Researcher: A tryptophan sits amid the modelled binding site on our target, a DUF4411 family protein from Lactobacillaceae.

The target sequence is: MIGQVERNAFVMDSNSFIEPYRLYYSFDHFPAYWDWLKKMIVSASPSVIVPKVVYNELANSGDRLAKWLSSKEIKPYIYSDYENDTHVWDYYGKIASYIHTSGLYCEPGLSNWDQAGKADPLLIAMAAANKWEIVTREVPNNGLSKKQQTKKEPKIPDVAKVFDVTCVSLFDLEDICGLRIKLPAR

The starting minibinder, 68 residues long, is: DEASKLIQKAILKAVRVIYGPNKEKIEKAEKLLEKLRKNIGKGKFKNYKAAKKEIEKLIKELDKLIKQ

Computed backbone of the complex, before any changes:
Amino acid sequence: MIGQVERNAFVMDSNSFIEPYRLYYSFDHFPAYWDWLKKMIVSASPSVIVPKVVYNELANSGDRLAKWLSSKEIKPYIYSDYENDTHVWDYYGKIASYIHTSGLYCEPGLSNWDQAGKADPLLIAMAAANKWEIVTREVPNNGLSKKQQTKKEPKIPDVAKVFDVTCVSLFDLEDICGLRIKLPAR
Amino acid sequence: DEASKLIQKAILKAVRVIYGPNKEKIEKAEKLLEKLRKNIGKGKFKNYKAAKKEIEKLIKELDKLIKQ
Repeated sequence: MIGQVERNAFVMDSNSFIEPYRLYYSFDHFPAYWDWLKKMIVSASPSVIVPKVVYNELANSGDRLAKWLSSKEIKPYIYSDYENDTHVWDYYGKIASYIHTSGLYCEPGLSNWDQAGKADPLLIAMAAANKWEIVTREVPNNGLSKKQQTKKEPKIPDVAKVFDVTCVSLFDLEDICGLRIKLPAR
Repeated sequence: DEASKLIQKAILKAVRVIYGPNKEKIEKAEKLLEKLRKNIGKGKFKNYKAAKKEIEKLIKELDKLIKQ
């Protein structure tokens, strides 16, 4: 079987931390979930990647999630090397060009997405450059068409697909990384 | 984070010029992007103060191209 790709690294968007924290897995009732996620962050394979841009969105709240992310055990594993990685920035430029040249998007969604400091295009860029998957709850815009451009912001799954980046849900991540042995080679 | 934001700003401004119709401005923006790429590859962003200055110069050049 061609395509013996190890599913080893998954970059999480901010909402993939916030939503379980608020809705599914409180620290008081589900400490095992957060212990598992910490293991995935400090693990080389499989690994959950927390980019500096995501960390910065989460770390200033003063809540338990922010304190957990800022802990001595997790903070050294925050991924910031993309700042000096020309492959990441090459993809970032290609993604920025695609949004304007695709014919699929119009204002105000274009301008809302095309902002310095926006995490979404940078997450796709780093995933493309490193062959990582993205963990997001965003769903594709099934109405994308050149015949009628959308005013909505681009969605991570729609853009990631163009750059051969797989998106999975948090629950998919749990299935993949919950003691799962790497898919058969071949 | 602030270095990443400056790099993002420079690239987005360059894409605005390259997306536009003016061939001479497109060529200038592409050269500025290549200069930025070389600085990233050399690891110049280990020294944040020097990196900030270089990127801000590139942003000013791109702003001139956008305003023309």

Modeller: Every effect I describe rests on how a predicted interface is rated, so structures and outcomes alike are computed, not measured.

Researcher: The first round is Y19K, where binder Tyr19 rests against target His100. Is the variant a weaker or stronger partner?

Modeller: Much weaker, the prediction says. No reliable pose emerges, so I can only infer that lysine, perhaps through its charge, suits this spot poorly.

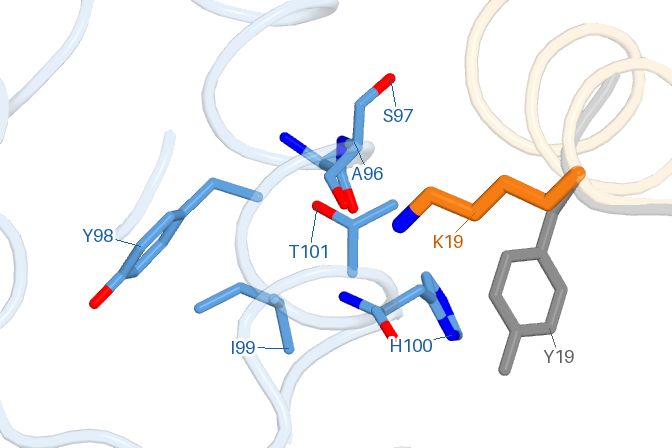
Y19K is overlaid on the earlier pose, with the old side chain gray, the new one orange, and target residues, including His100, blue. In every panel, a dashed line is a polar contact in that particular model; the description keeps to bonds found in a majority of the models.

Researcher: Binder Ile7 touches target Trp89, while binder Arg16 has no steady partner. What consequence do I7V and R16E have?

Modeller: Predicted binding becomes far weaker, with no dependable pose. Shorter valine may cover the tryptophan less well, but the charge reversal could also be responsible.

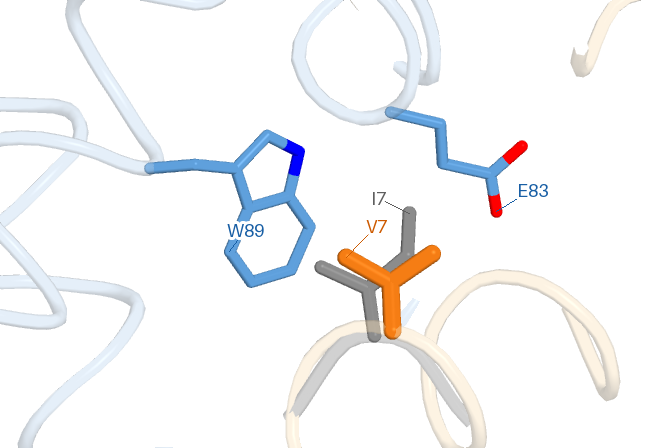
I7V is overlaid on the earlier pose beside target Glu83 and Trp89.

Researcher: Binder Gln8 contacts target Trp89, Tyr92 and Ala116 and hydrogen-bonds to the Gly117 backbone. Is Q8R with I7V likely to make the binder stickier?

Modeller: No, it is expected to be far less sticky. The pose changes: Val7 meets target Ile181, while Arg8 touches target Phe171 and forms salt bridges with Glu174 and Asp175. New salt bridges need not mean a better interface.

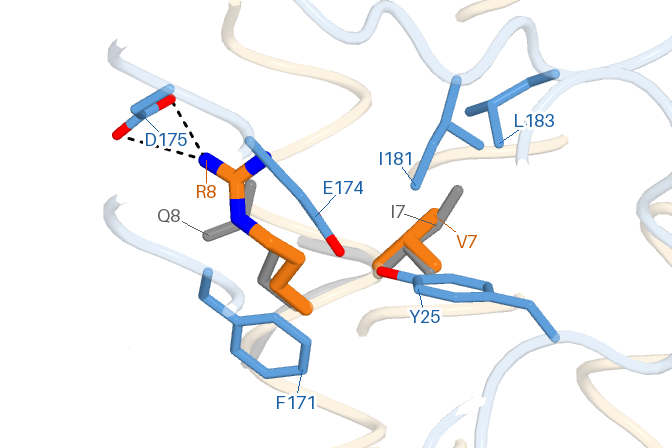
Q8R and I7V are shown, with the binders superimposed, near target Phe171, Glu174, Asp175 and Ile181.

Researcher: Binder Arg37 touches target Thr86 and forms a salt bridge with Asp90. Is R37Q, together with I7L beside target Trp89, bad news?

Modeller: Yes, modelled binding suffers badly. Leu7 still meets Trp89, while Gln37 only grazes the target. Leucine's different branching may fit less well, but neither substitution is isolated.

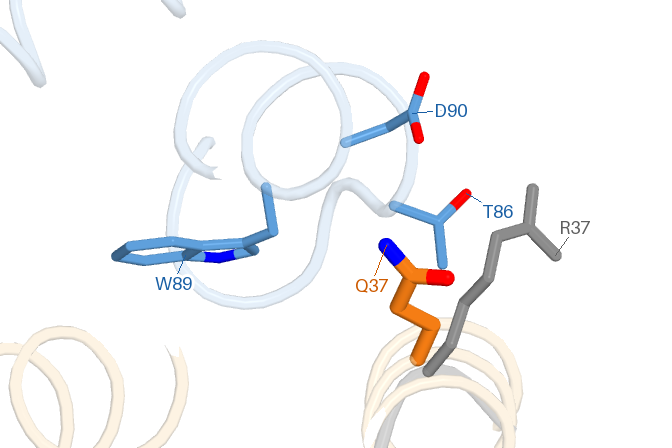
R37Q is shown with target Thr86, Trp89 and Asp90.

Researcher: Tell me what Q8N alone does to affinity, given that glutamine's bond to target Gly117.

Modeller: It sharply lowers predicted affinity and leaves the pose uncertain. Asparagine keeps the amide but is one carbon shorter, suggesting that reaching the target backbone matters.

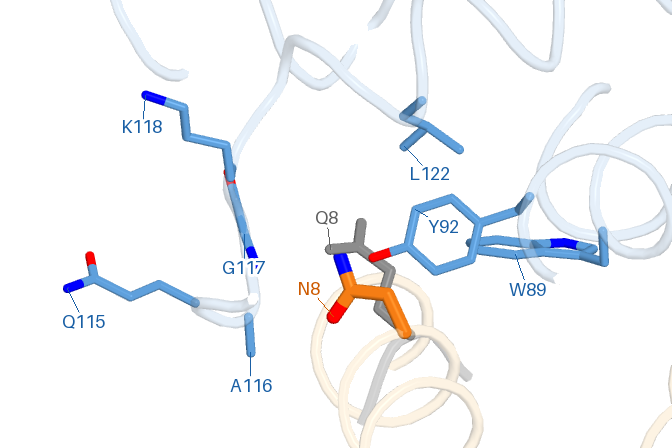
Q8N is shown among target Trp89, Tyr92, Ala116 and Gly117.

Researcher: Binder Asp1 hydrogen-bonds to target Asn56 and, through its backbone, Glu83; binder Lys67 has no stable contact. Do D1E and K67S make a weaker or stronger partner?

Modeller: Stronger, by prediction, so both enter the working design. Glu1 only brushes the target, but binder Gln8 gains a hydrogen bond to the backbone of target Lys118. That may help, though I cannot credit either substitution separately.

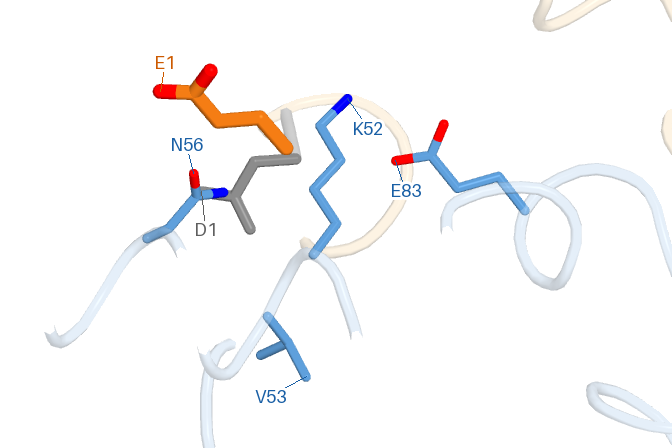
D1E is shown near target Lys52, Asn56 and Glu83.

Researcher: Binder Tyr19 now lies against target Ser97 and Thr101. What follows from Y19A?

Modeller: Computed binding is about unchanged, and tyrosine stays. Alanine hardly reaches target His100, and binder Lys5 loses contact with target Gly117. The aromatic ring seems dispensable.

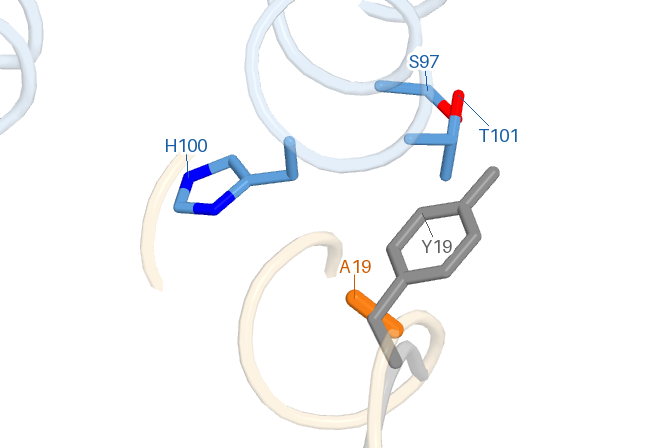
Y19A is shown with target Ser97, His100 and Thr101.

Researcher: Would Y19Q at that same spot make the binder stickier alongside G43M, where glycine skims target Asn84?

Modeller: Yes, stickier in the prediction, and both are kept. Gln19 hydrogen-bonds to the side chain and backbone of target Ser97, Met43 leans on target Glu83, and binder Lys44 now meets Asn84. Either the polar pairing or the added packing could explain it.

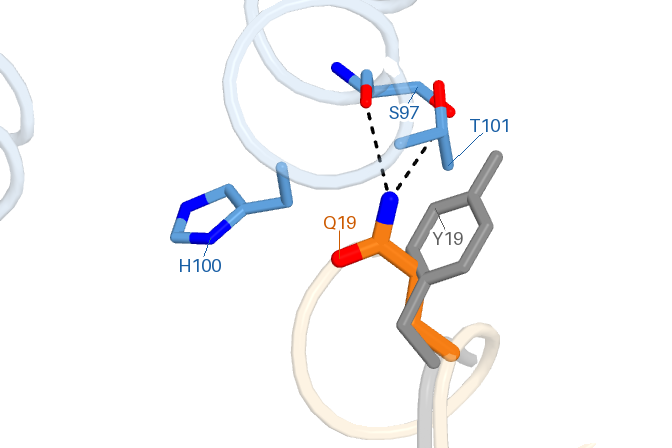
Y19Q is shown with target Ser97, His100 and Thr101.

Researcher: With that lysine against target Asn84, is K44R bad news?

Modeller: No, the predicted effect is neutral, and lysine stays. Arginine holds no steady contact, so this one touch probably contributes little.

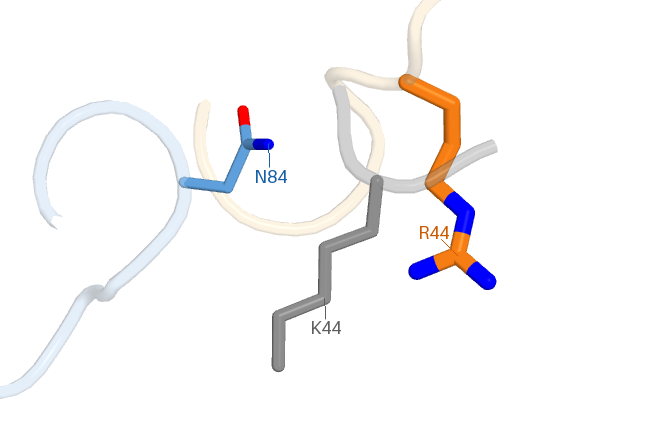
K44R is shown beside target Asn84.

Researcher: Tell me what M43G and K44A do, replacing the side chains against target Glu83 and Asn84.

Modeller: They lower expected affinity. Both small residues merely graze Asn84. Since the previous round loses the lysine contact harmlessly, methionine may matter more, but that is an inference.

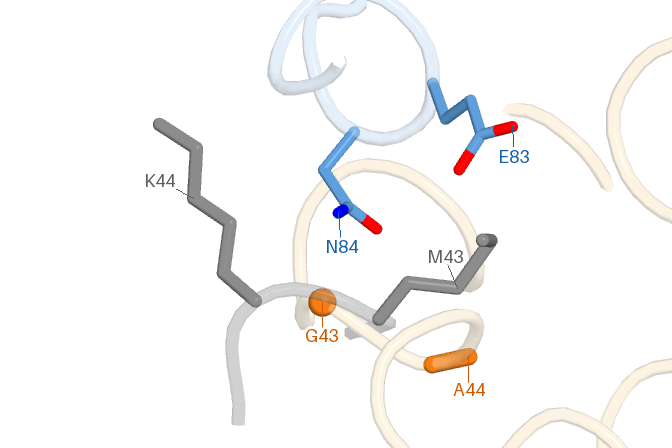
M43G and K44A are shown with target Glu83 and Asn84.

Researcher: Binder Ser4 nestles against target Glu83 and Trp89, and binder Lys9 against target Ala116. Is the variant with S4R and K9E weaker or stronger?

Modeller: Far weaker, as modelled, with no trustworthy pose. Arginine may crowd a tight space, or glutamate may upset the local charge balance.

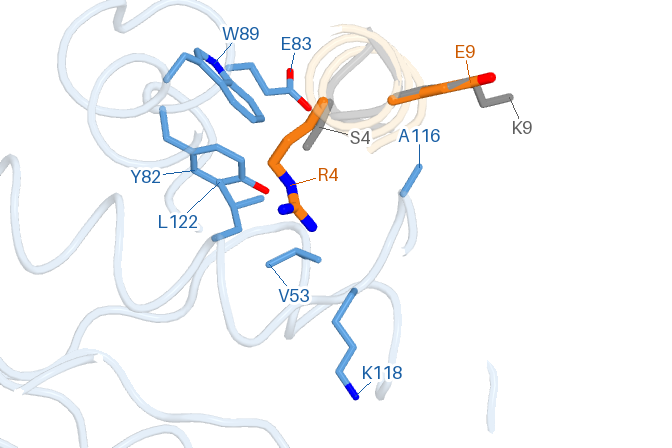
S4R and K9E are overlaid on the earlier pose near target Glu83, Trp89 and Ala116.

Researcher: Binder Asn39 makes no lasting target contact. What consequence does N39I have?

Modeller: Predicted binding becomes stronger, and it joins the working design. Ile39 has no steady contact either, but binder Tyr48 now touches target Glu83 and hydrogen-bonds to Asn84. Meanwhile, binder Ser4 loses target Glu83, and binder Gln19 loses a bond to target Ser97. The effect looks indirect, perhaps a shift in how the binder's helices settle.

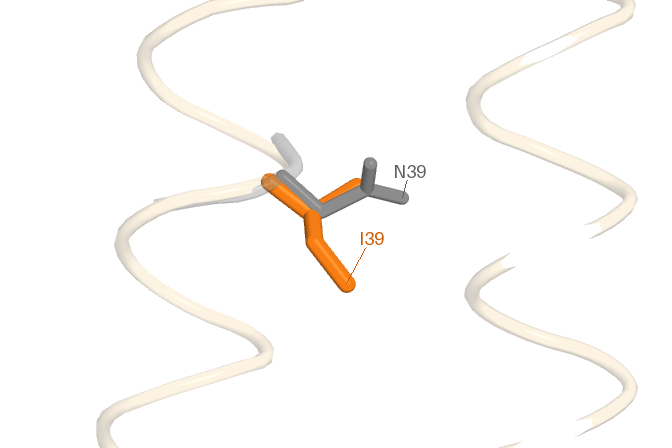
N39I is shown with no target residue close enough to draw.

Researcher: Binder Gln19 now rests on target His100, and binder Arg37 still engages target Thr86 and Asp90. Are Q19H and R37N likely to add stickiness?

Modeller: No, modelled binding is about the same, so neither is kept. His19 hydrogen-bonds to target Ser97, while Asn37 retains only Thr86. The salt bridge seems expendable, unless histidine compensates for it.

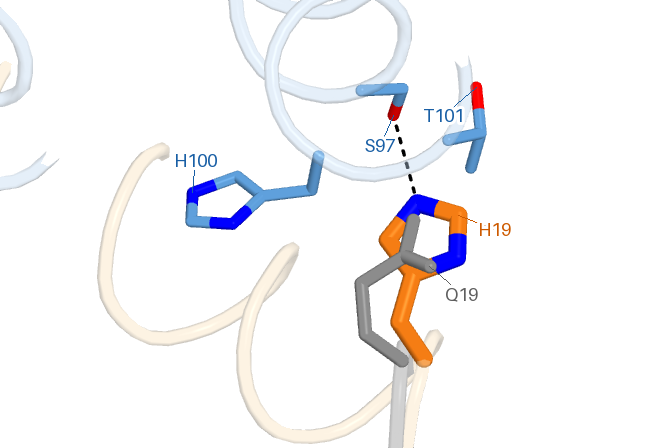
Q19H is shown with target Ser97, His100 and Thr101.

Researcher: Binder Leu12 sits against target Tyr92, Asp114 and Gln115. Is L12M bad news when R37M also replaces that salt-bridging arginine?

Modeller: Yes, computed binding suffers. Met12 trades target Tyr92 for Ala116, Met37 meets target Trp89, and binder Glu2 loses its salt bridge to target Lys52. Losing leucine's fit against the aromatic ring is one plausible cause.

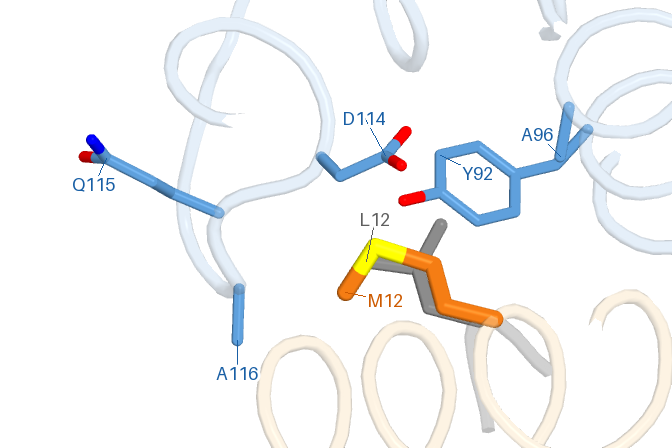
L12M is shown among target Tyr92, Asp114, Gln115 and Ala116.

Researcher: Binder Ala3 has no regular partner, while binder Ile40 touches target Asn84, Thr86 and Trp89. Tell me what A3G and I40L do to affinity.

Modeller: They greatly lower it in the prediction. Leu40 keeps only Trp89, and target Glu83 loses binder Tyr48 while regaining Ser4. Leucine may fit poorly, and flexible glycine may loosen the first helix.

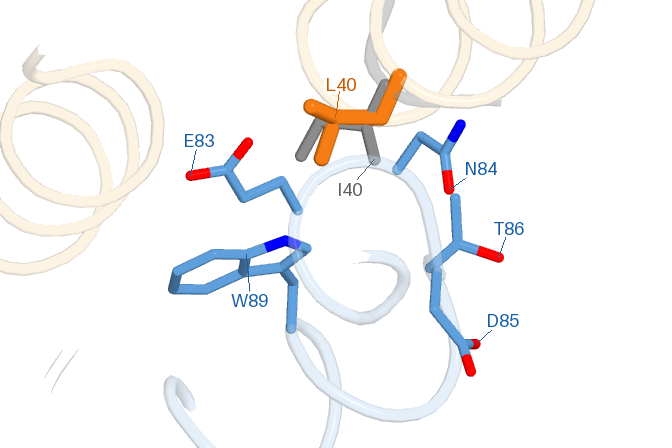
I40L is shown with target Asn84, Thr86 and Trp89.

Researcher: Does I40Y in that same patch, with R37Q opposite target Thr86 and Asp90, give a weaker or stronger partner?

Modeller: A much weaker one is predicted. Tyr40 keeps isoleucine's partners and Gln37 keeps Thr86, but binder Tyr48 loses its contacts, even as binder Ser4, Gln19 and Met43 regain some. The bulky ring may displace its neighbours, though the contacts alone do not settle it.

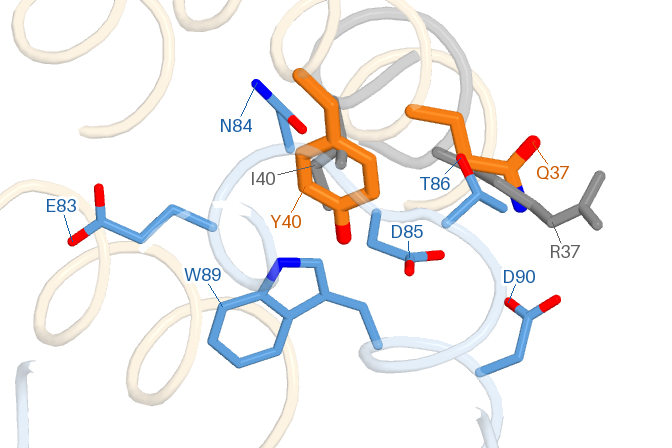
I40Y and R37Q are shown near target Asn84, Thr86, Trp89 and Asp90.

Researcher: What consequence do A3R and I7M have, replacing the unengaged alanine and the isoleucine on target Trp89?

Modeller: Modelled binding becomes weaker. Arg3 reaches target Glu83 and Met7 keeps Trp89, but binder Ser4 leaves that ring. Binder Glu2 loses both its salt bridge to target Lys52 and its unfavorable closeness to Glu83. The longer side chains may shift the start of the helix.

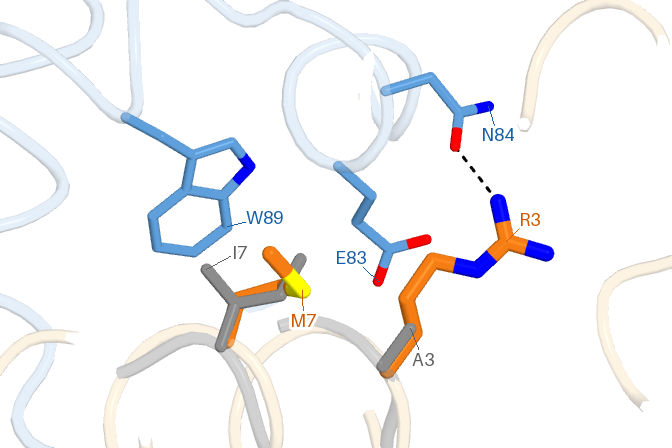
I7M and A3R are shown with target Glu83, Asn84 and Trp89.

Researcher: Which design comes out best overall?

Modeller: The working design carrying D1E, Y19Q, N39I, G43M and K67S. It is predicted to bind far better than the start, with a confidently modelled interface.

Its sequence is: EEASKLIQKAILKAVRVIQGPNKEKIEKAEKLLEKLRKIIGKMKFKNYKAAKKEIEKLIKELDKLISQ

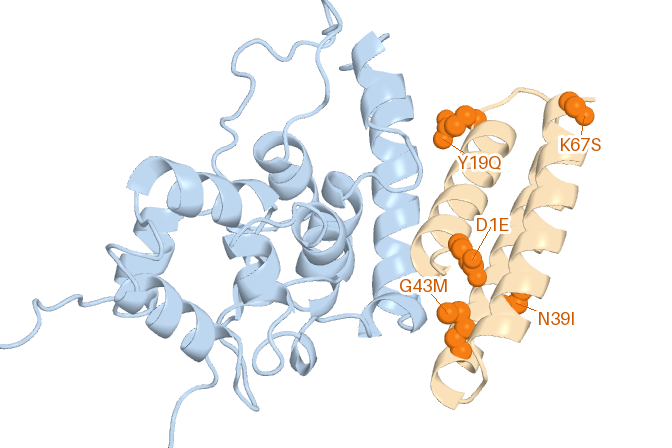
The whole final complex is shown with the target pale blue, the binder pale orange, and side chains that differ from the start as orange spheres.

Researcher: What does this target want from a binder?

Modeller: The predictions favor closely fitted hydrophobic side chains around target Trp89 and Tyr92, supplied by binder Ile7, Ile11, Leu12 and Ile40, plus a glutamine at binder position 8 that reaches the backbone of target Gly117 and Lys118. At the edge, they favor binder Ile39, apparently indirectly, and possibly Met43, with Tyr48 lying against target Glu83 and Asn84. Binder position 19 accepts small or neutral polar residues, and the salt bridge from position 37 may be optional.

They argue against shortening binder Gln8 or placing lysine at 19. More tentatively, since those substitutions come in pairs, they disfavor bulk at 4, glycine at 3, charge reversal at 9 or 16, and even conservative reshaping at 7, 12 and 40.